Designing a minibinder against an oyster ryncolin-4-like protein

How does a small protein grip a surface made mostly of polar and charged loops? The site on ryncolin-4-like isoform X1, from Saccostrea cucullata, offers lysines, an arginine, an aspartate and several hydrogen-bonding groups, with a proline and a helical isoleucine among its few nonpolar footholds. A binder must cover these while making up for the water it strips from their neighbours.

Target sequence: MTTEGGGWTVIQRRIHTGTTIFYRTWKDYKTGFGHAGSDYWLGNDAIHTLSSRSAQELLVELEQFTGAKAYARYSKFAIDDEKNKYKLSISGYSGNAGDGLKYHNGQFFATKDRPGSTNCPITYQGAWWNYSNCYKSNLNGPYHKAASNTYKAIVWIPWKDKTALKSTRMMIRPKK

Starting binder, 64 residues: MIKIEVYKWDDDGETKINIIIKDLDTGKEYYILINLDKGTAKLVFIDEDGNQKVIDLKDLKKLL

Predicted complex (target, then binder):
């Protein structure tokens, strides 16, 4: 948790050398999986605890296979508890990647075994706060080891559409 | 070889069941999504072209 003034907690990471499968169940996303130094999902219960204990900001870092990097920062980030389906509260966008979470605000988390009304996790083989047109970002999608052009991938639509990303990291920290 | 997983949960007072049918030879998965309170069941899968197919099982009789 070492970027830009410290205090960051990594809640999600995807890297080229990672081997963790992210097409997983509600229980796995609830409890977390992967390894802190590699592919990683902290767990929705832990993320809820952190974001309900104090106001959090979110930093999303993205990297293409070309080496190009971009980021999205949000001054407000929280998710509800499991009873409220880990509903996302997100606002206050800044950055150069474009706002890939704008339409996800207020949406419920969905996984392949609890896919919501649109079945987006089944279609795009991930887990996210899907909305009626599925996503503008799919960071828990299938990892591609090259810059594939497919929506069944780790993508941030406002930045490079369906071009698969090399790495991602989502981090939260308490607001000042 | 076929593996079946069944998940049941409460969704805002409605009882939901998801039956996941895994074809371990092909890697294909099929989902039967049930809402016991509304009496609905849907078969969901991704076809060979990559498109989501949703079949309401109450309408299966009309397809035959």
């Amino acid at each position: 948790m070492t970027t830009e003034g410290g205090g960051w907690t990594v809640i999600q990471r995807r890297i080229h050398t990672g081997t963790t499968i992210f097409y997983r169940t509600w229980k796995d996303y609830k409890t977390g999986f992967g390894h802190a130094g590699s592919d990683y999902w902290l767990g929705n219960d832990a993320i809820h605890t952190l974001s309900s204990r104090s106001a959090q900001e979110l930093l999303v870092e993205l990297e293409q296979f070309t080496g190009a990097k971009a980021y999205a920062r949000y001054s407000k980030f929280a998710i509800d508890d499991e009873k409220n389906k880990y509903k996302l509260s997100i606002s206050g966008y800044s950055g150069n990647a474009g706002d890939g979470l704008k339409y996800h605000n207020g949406q419920f988390f969905a996984t392949k075994d609890r896919p919501g009304s649109t079945n987006c996790p089944i279609t795009y083989q991930g887990a996210w706060w899907n909305y009626s047109n599925c996503y503008k970002s799919n960071l828990n999608g299938p990892y591609h080891k090259a810059a594939s052009n497919t929506y069944k991938a780790i993508v941030w639509i406002p930045w490079k559409d369906k071009t698969a990303l090399k790495s991602t990291r989502m981090m939260i920290r308490p607001k000042k | 070889m076929i593996k079946i997983e069944v998940y049941k949960w409460d969704d805002d007072g409605e009882t939901k069941i998801n039956i996941i049918i895994k074809d371990l030879d092909t890697g294909k998965e099929y989902y039967i999504l049930i809402n016991l309170d509304k009496g609905t069941a849907k078969l969901v899968f991704i076809d060979e072209d990559g498109n989501q197919k949703v079949i309401d099982l109450k309408d299966l009789k009309k397809l035959l």

The binder presents five strands to the site. Each round makes one or more swaps in the best design so far and is judged against it. All structures and changes in binding described here are computed predictions, and none has been measured. Target residues are labelled as such; all others belong to the binder.

Round 1. What does V54->E do on strand 5, where the valine only grazes target N119? Result: predicted affinity is lower, and the swap is dropped. E54 does form a hydrogen bond to target N119, so the contacts alone do not explain the loss.

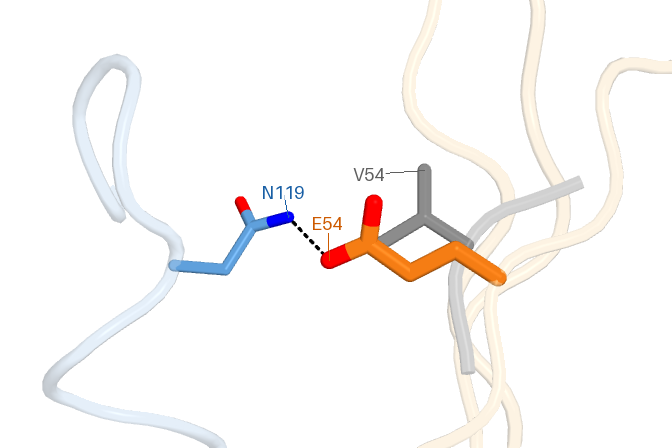
V54->E beside target N119, with the old side chain in gray, the new one in orange and target residues in blue. The close-ups each come from a single predicted structure, whose polar contacts are dashed; a bond that most other predictions lack is treated as absent in the text.

Round 2. How does E29->I/I46->V fare? E29, on strand 3, forms a salt bridge with target K112, and I46, on strand 4, rests against target I122. Result: the pair comes out far behind in the prediction and is discarded. The model finds no reliable bound arrangement, and this round cannot separate the removal of a charge from the trimming of a nonpolar side chain.

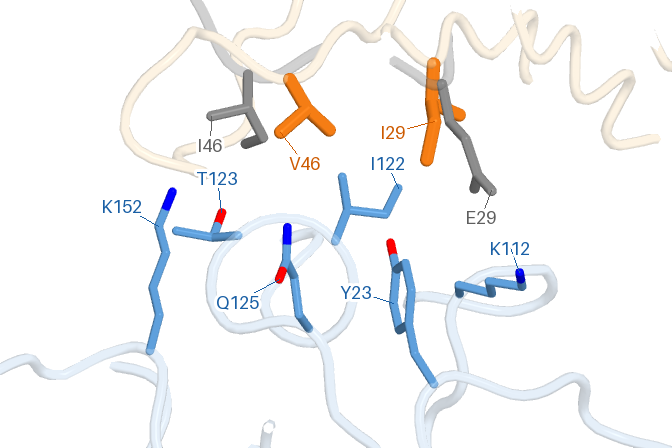
E29->I/I46->V overlaid on the earlier pose, with target Y23, K112, I122, T123, Q125 and K152.

Round 3. On strand 2, I20 lies against target D113. What follows from I20->L? Result: the variant is much less likely to bind, by the model, and I20 stays. No convincing complex emerges. Leucine is the same size but branches farther from the backbone, so shape, or isoleucine's preference for strands, probably matters here.

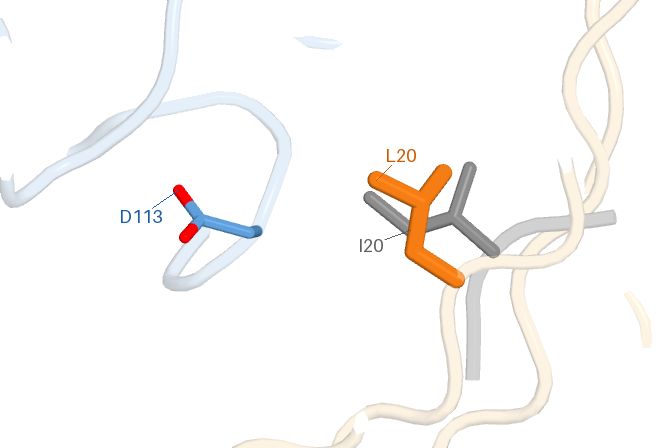
I20->L next to target D113.

Round 4. What is the effect of Y7->T/D12->I/Y31->V? Y7, on strand 1, touches target D113, and the loop residue D12 pairs with target K85. Y31, on strand 3, hydrogen-bonds to target Y23 and contacts target K112 and I122. Result: predicted affinity is far lower, and all three swaps are dropped. The binder cannot be placed with confidence. Two rings and a salt bridge go at once, so no single loss can be blamed.

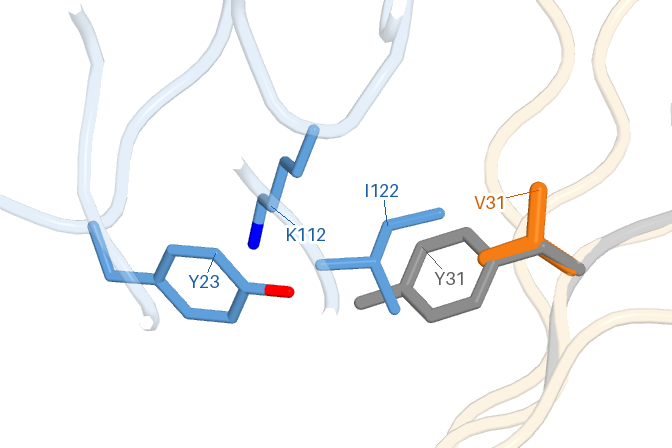
Y31->V overlaid on the earlier pose, with target Y23, K112 and I122.

Round 5. Q52, on strand 5, hydrogen-bonds to target N119 and T123. What happens with Q52->I? Result: it comes out ahead in the prediction and is carried forward. I52 gives up both bonds and leans on target T123. Nonpolar contact may be worth more here than hydrogen bonds that water could supply equally well.

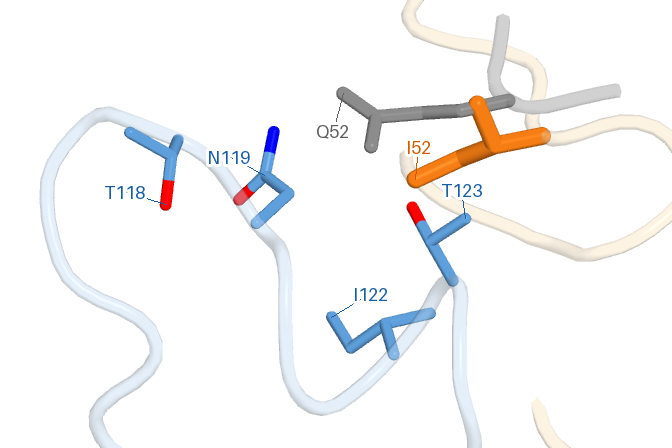
Q52->I with target T118, N119, I122 and T123.

Round 6. What does L33->A do on strand 3, where the leucine sits against target P115? Result: by the model, binding is far less likely, so L33 remains. No dependable pose is found. Alanine is probably too short to cover the proline ring, one of the site's few nonpolar surfaces.

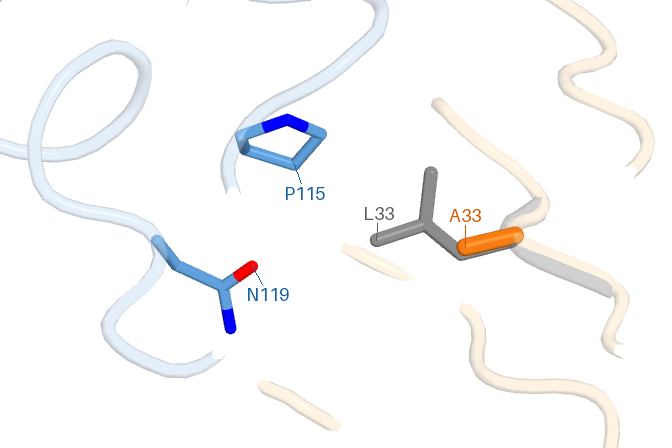
L33->A overlaid on the earlier pose, with target P115 and N119.

Round 7. How does Y31->D/I46->V compare? Y31 contacts target Y23, K112 and I122, while I46 now only brushes target I122, T123 and K152. Result: the variant falls far behind in the prediction and is set aside. Its placement is uncertain. Replacing a ring with a short acid beside target I122 is a plausible cause, though this round does not isolate it.

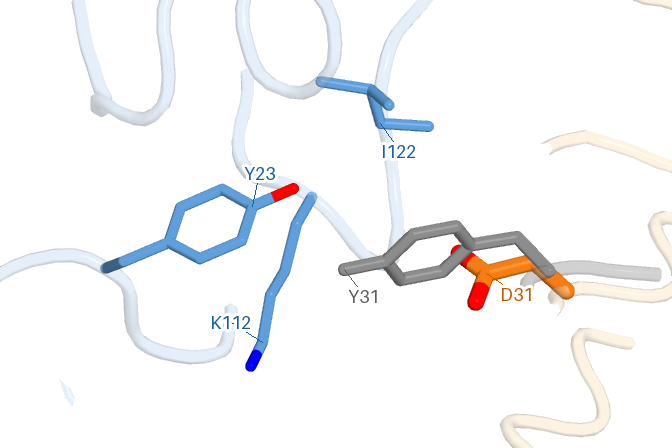
Y31->D overlaid on the earlier pose, with target Y23, K112 and I122.

Round 8. W9, on strand 1, lies against target R114, and I52 against target T123. What comes of W9->Y/I52->L? Result: predicted affinity is higher, and both swaps are kept. Y9 maintains the contact with target R114, while L52 settles against target N119 and I122. Leucine's reach toward that isoleucine may help, but neither swap is tested alone.

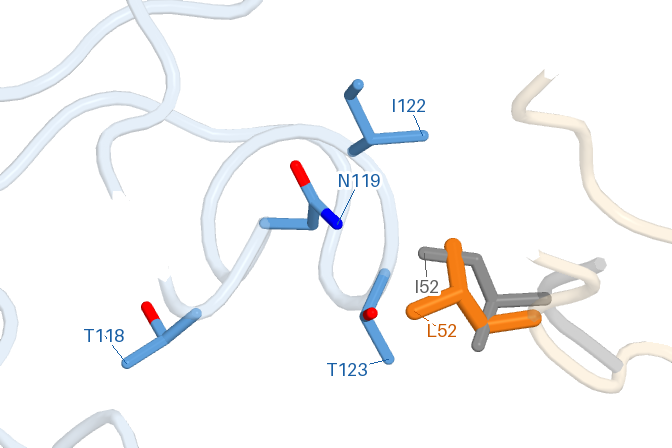
I52->L with target T118, N119, I122 and T123.

Round 9. What does E29->P do to the strand 3 position that pairs with target K112? Result: predicted affinity drops sharply, and E29 stays. The model cannot settle on a complex. Besides removing the acid, proline lacks a backbone NH and fits poorly within a sheet, so it may distort the strand.

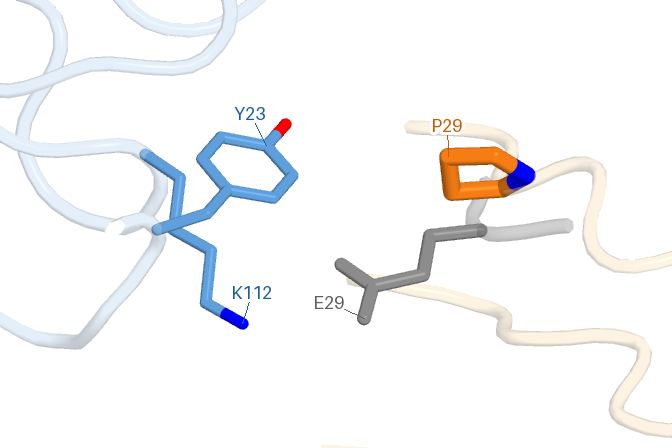
E29->P near target Y23 and K112.

Round 10. What does I46->V do by itself, where the isoleucine touches target I122? Result: predicted affinity is about the same, and I46 is retained. Valine still reaches target I122, so the extra carbon seems to matter little. This points toward E29->I and Y31->D as the damaging swaps in rounds 2 and 7, although those were made in earlier designs.

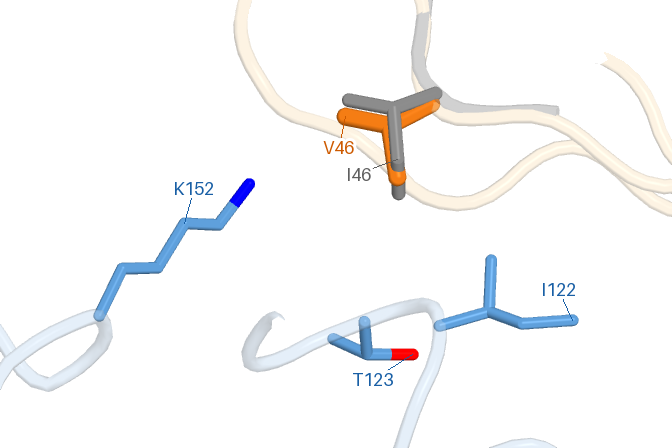
I46->V with target I122, T123 and K152.

Round 11. E29->D shortens the acid that pairs with target K112. How does that play out? Result: the two designs come out roughly level in the prediction, and E29 stays. D29 makes no lasting target contact, and Y31 loses its contact with target K112. The salt bridge therefore looks dispensable, although an acidic or polar group here may still matter.

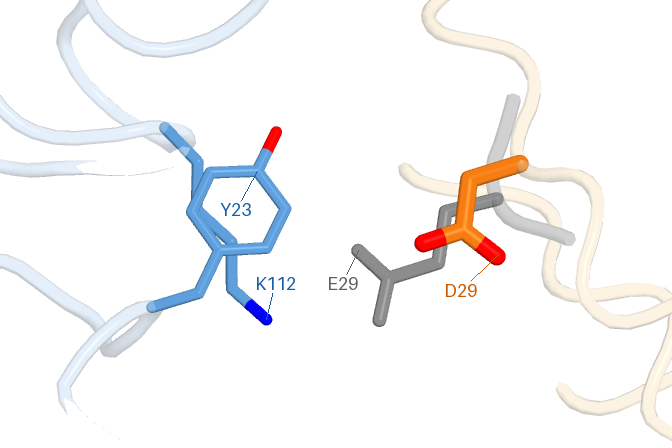
E29->D near target Y23 and K112.

Round 12. Y31 hydrogen-bonds to target Y23 and lies against target K112 and I122. What follows from Y31->H? Result: the variant is more likely to bind, by the model, and becomes the best design so far. H31 keeps the contacts with target K112 and I122. E29 leaves its salt bridge to touch and hydrogen-bond to target Y23, and V44, on strand 4, gains contact with target N119. The smaller ring may let its neighbours fit more closely.

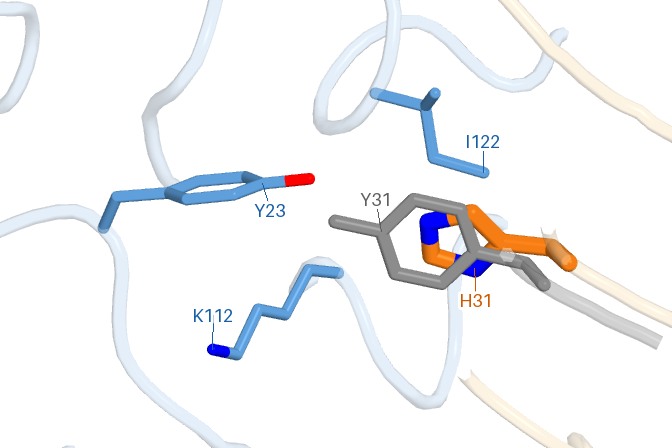
Y31->H with target Y23, K112 and I122.

Round 13. What is the effect of Y9->W/I46->L/V54->E? Y9 rests on target R114, I46 skims target I122, T123 and K152, and V54 skims target N119. Result: the trio comes out ahead in the prediction and is carried forward. W9 spans target D113 and R114, L46 adds a faint touch on target Q125, and E54 hydrogen-bonds to target N119. L52 regains contact with target I122, while H31 loses target K112. Since V54->E alone lowered predicted affinity in round 1, either its effect depends on its surroundings or the other swaps outweigh it.

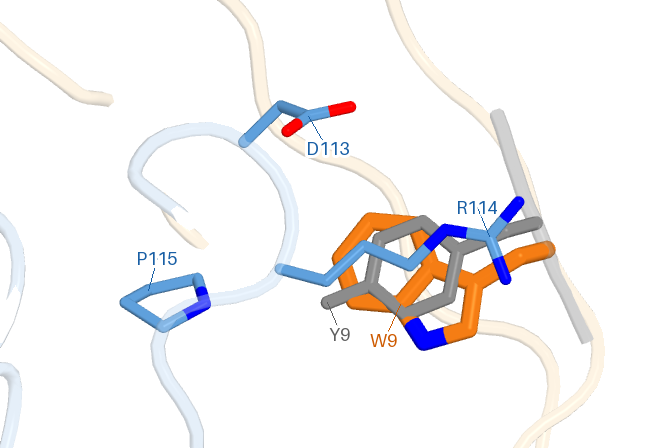
Y9->W with target D113, R114 and P115.

Round 14. L46 sits lightly against target I122, T123, Q125 and K152. What does L46->K do? Result: predicted affinity is much lower, and L46 stays. K46 touches target T123 and hydrogen-bonds to its backbone, but also brings a positive charge close to target K152, and L52 loses contact with target N119. Repulsion, along with the cost of placing a charge near target I122, probably outweighs the new bond.

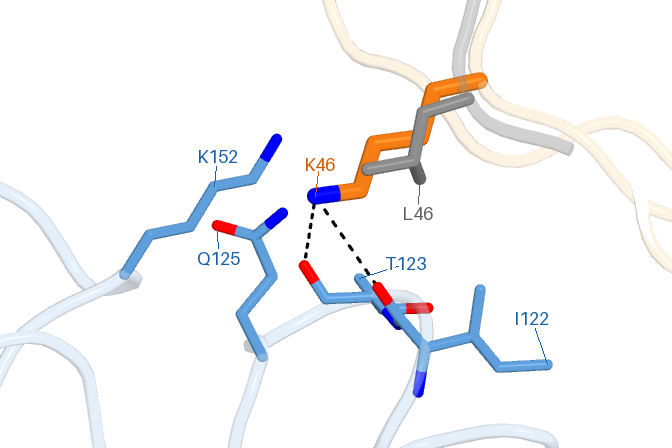
L46->K with target I122, T123, Q125 and K152.

Round 15. How does E29->F/L46->D/E54->Q fare? E29 touches and hydrogen-bonds to target Y23, L46 lies lightly by target I122 and its neighbours, and E54 bonds to target N119. Result: the variant is far less likely to bind, by the model, and is dropped. No trustworthy pose appears. Losing the acid at 29 or adding a charge at 46 would each echo earlier rounds, but their effects cannot be separated.

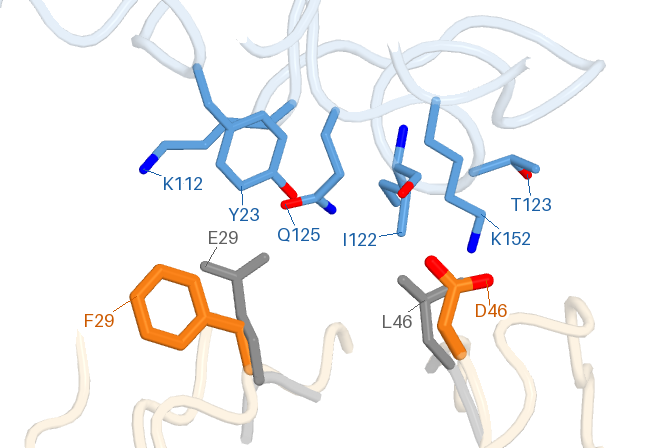
E29->F/L46->D overlaid on the earlier pose, with target Y23, K112, I122, T123, Q125 and K152.

Round 16. What comes of L33->A/G50->T/L52->H? L33 covers target P115, G50 on strand 5 makes a backbone hydrogen bond to target K152, and L52 contacts target N119 and I122. Result: the variant lands far behind in the prediction, and none of the swaps is kept. The binder shifts. T50 meets target Y124, T150 and Y151, H52 meets target N119, T123, Y124 and C134, and A33 merely brushes target N119. Strand 1 picks up contacts too, but Y7 leaves target T25, and N18, on strand 2, loses its hydrogen bonds to the backbone of target K112 and D113. The new contacts apparently cannot replace the old anchors.

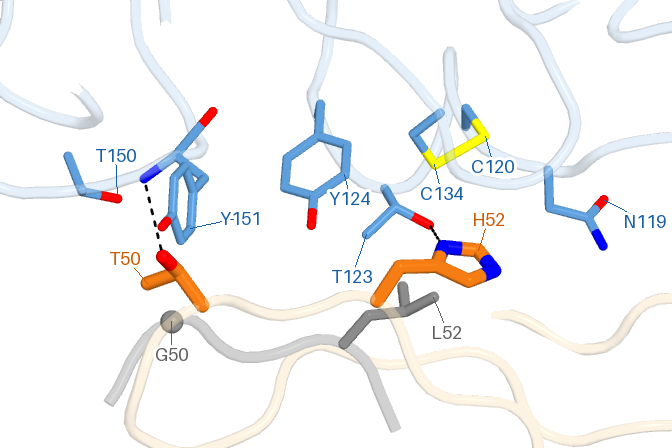
G50->T/L52->H, with the old binder overlaid on the new pose, beside target N119, C120, T123, Y124, C134, T150 and Y151.

Round 17. What does N18->V/K42->T/L46->R do? N18 touches target D113 and bonds to the backbone of target K112 and D113. K42, on strand 4, has no regular target partner, and L46 grazes the patch around target I122 and K152. Result: predicted affinity is far lower, so the swaps are dropped. The model gives no reliable complex. Valine cannot make N18's side-chain hydrogen bonds, and arginine again puts positive charge at 46; either could be responsible.

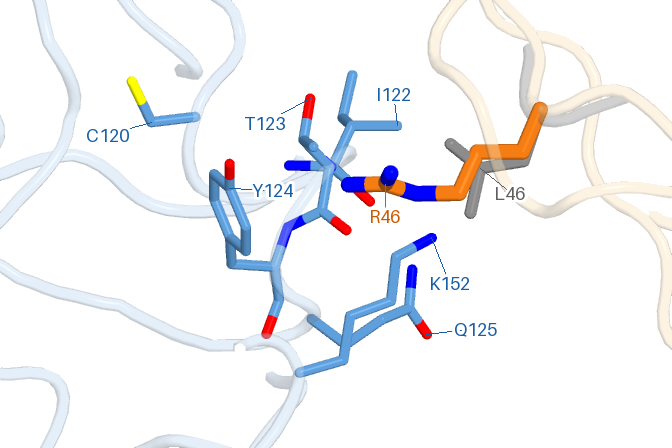
L46->R overlaid on the earlier pose, with target C120, I122, T123, Y124, Q125 and K152.

Round 18. Y7 rests on target T25 and D113, E29 bonds to target Y23, and H31 touches target I122. How does Y7->V/E29->R/H31->F compare? Result: by the model, it is much less likely to bind, and it is discarded. Its position on the target is unresolved. A lost ring, a reversed charge near target K112 and a less polar ring at 31 are all possible causes.

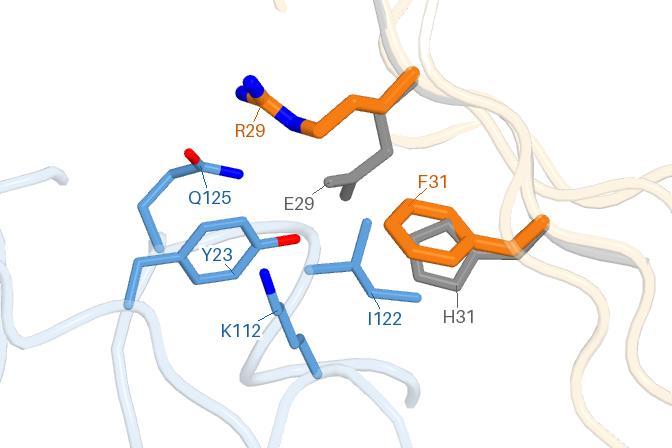
E29->R/H31->F overlaid on the earlier pose, with target Y23, K112, I122 and Q125.

The best design overall is the one from round 13. It differs from the start by Y31->H/I46->L/Q52->L/V54->E, its interface is modelled with confidence, and its predicted affinity is far higher.

Final binder: MIKIEVYKWDDDGETKINIIIKDLDTGKEYHILINLDKGTAKLVFLDEDGNLKEIDLKDLKKLL

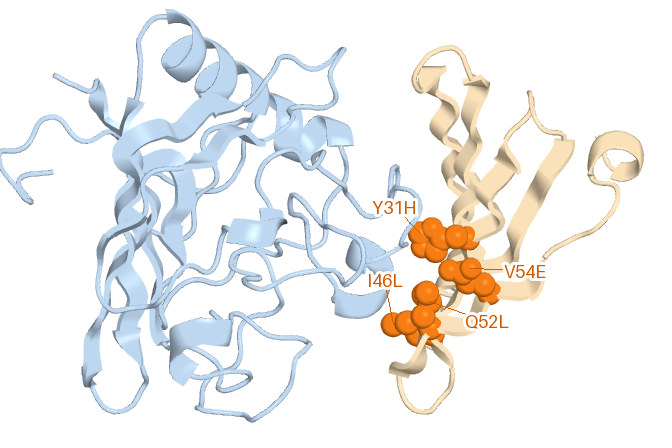
The whole final complex, with the target in pale blue, the binder in pale orange and the side chains that differ from the start as orange spheres.

What does this target want from a binder? Along the target loop from K112 to P115, the predictions favor aromatic rings at binder positions 7 and 9, asparagine at 18 to bond with the backbone, isoleucine at 20, and leucine at 33 to cover the proline. D11 and D12 pair with target K85, and G50 bonds through its backbone to target K152. The evidence is most direct for I20 and L33, whose swaps were tested singly.

Around target N119 and I122, the predictions favor mostly nonpolar side chains: V44, an aliphatic residue at 46, and leucine or isoleucine at 52. Histidine is preferred to tyrosine at 31, and position 29 does best with an acid, even without a salt bridge. E54 bonds to target N119 but has no demonstrated benefit of its own.

The predictions argue against charge at 46, especially lysine near target K152, and against proline at 29, leucine at 20 and alanine at 33. Small side chains at 7 and 31, and other non-acidic residues at 29, also fare badly, though only in combined swaps. On this polar site, an added hydrogen bond is not enough to raise predicted affinity; close fit and intact anchors appear to count for more.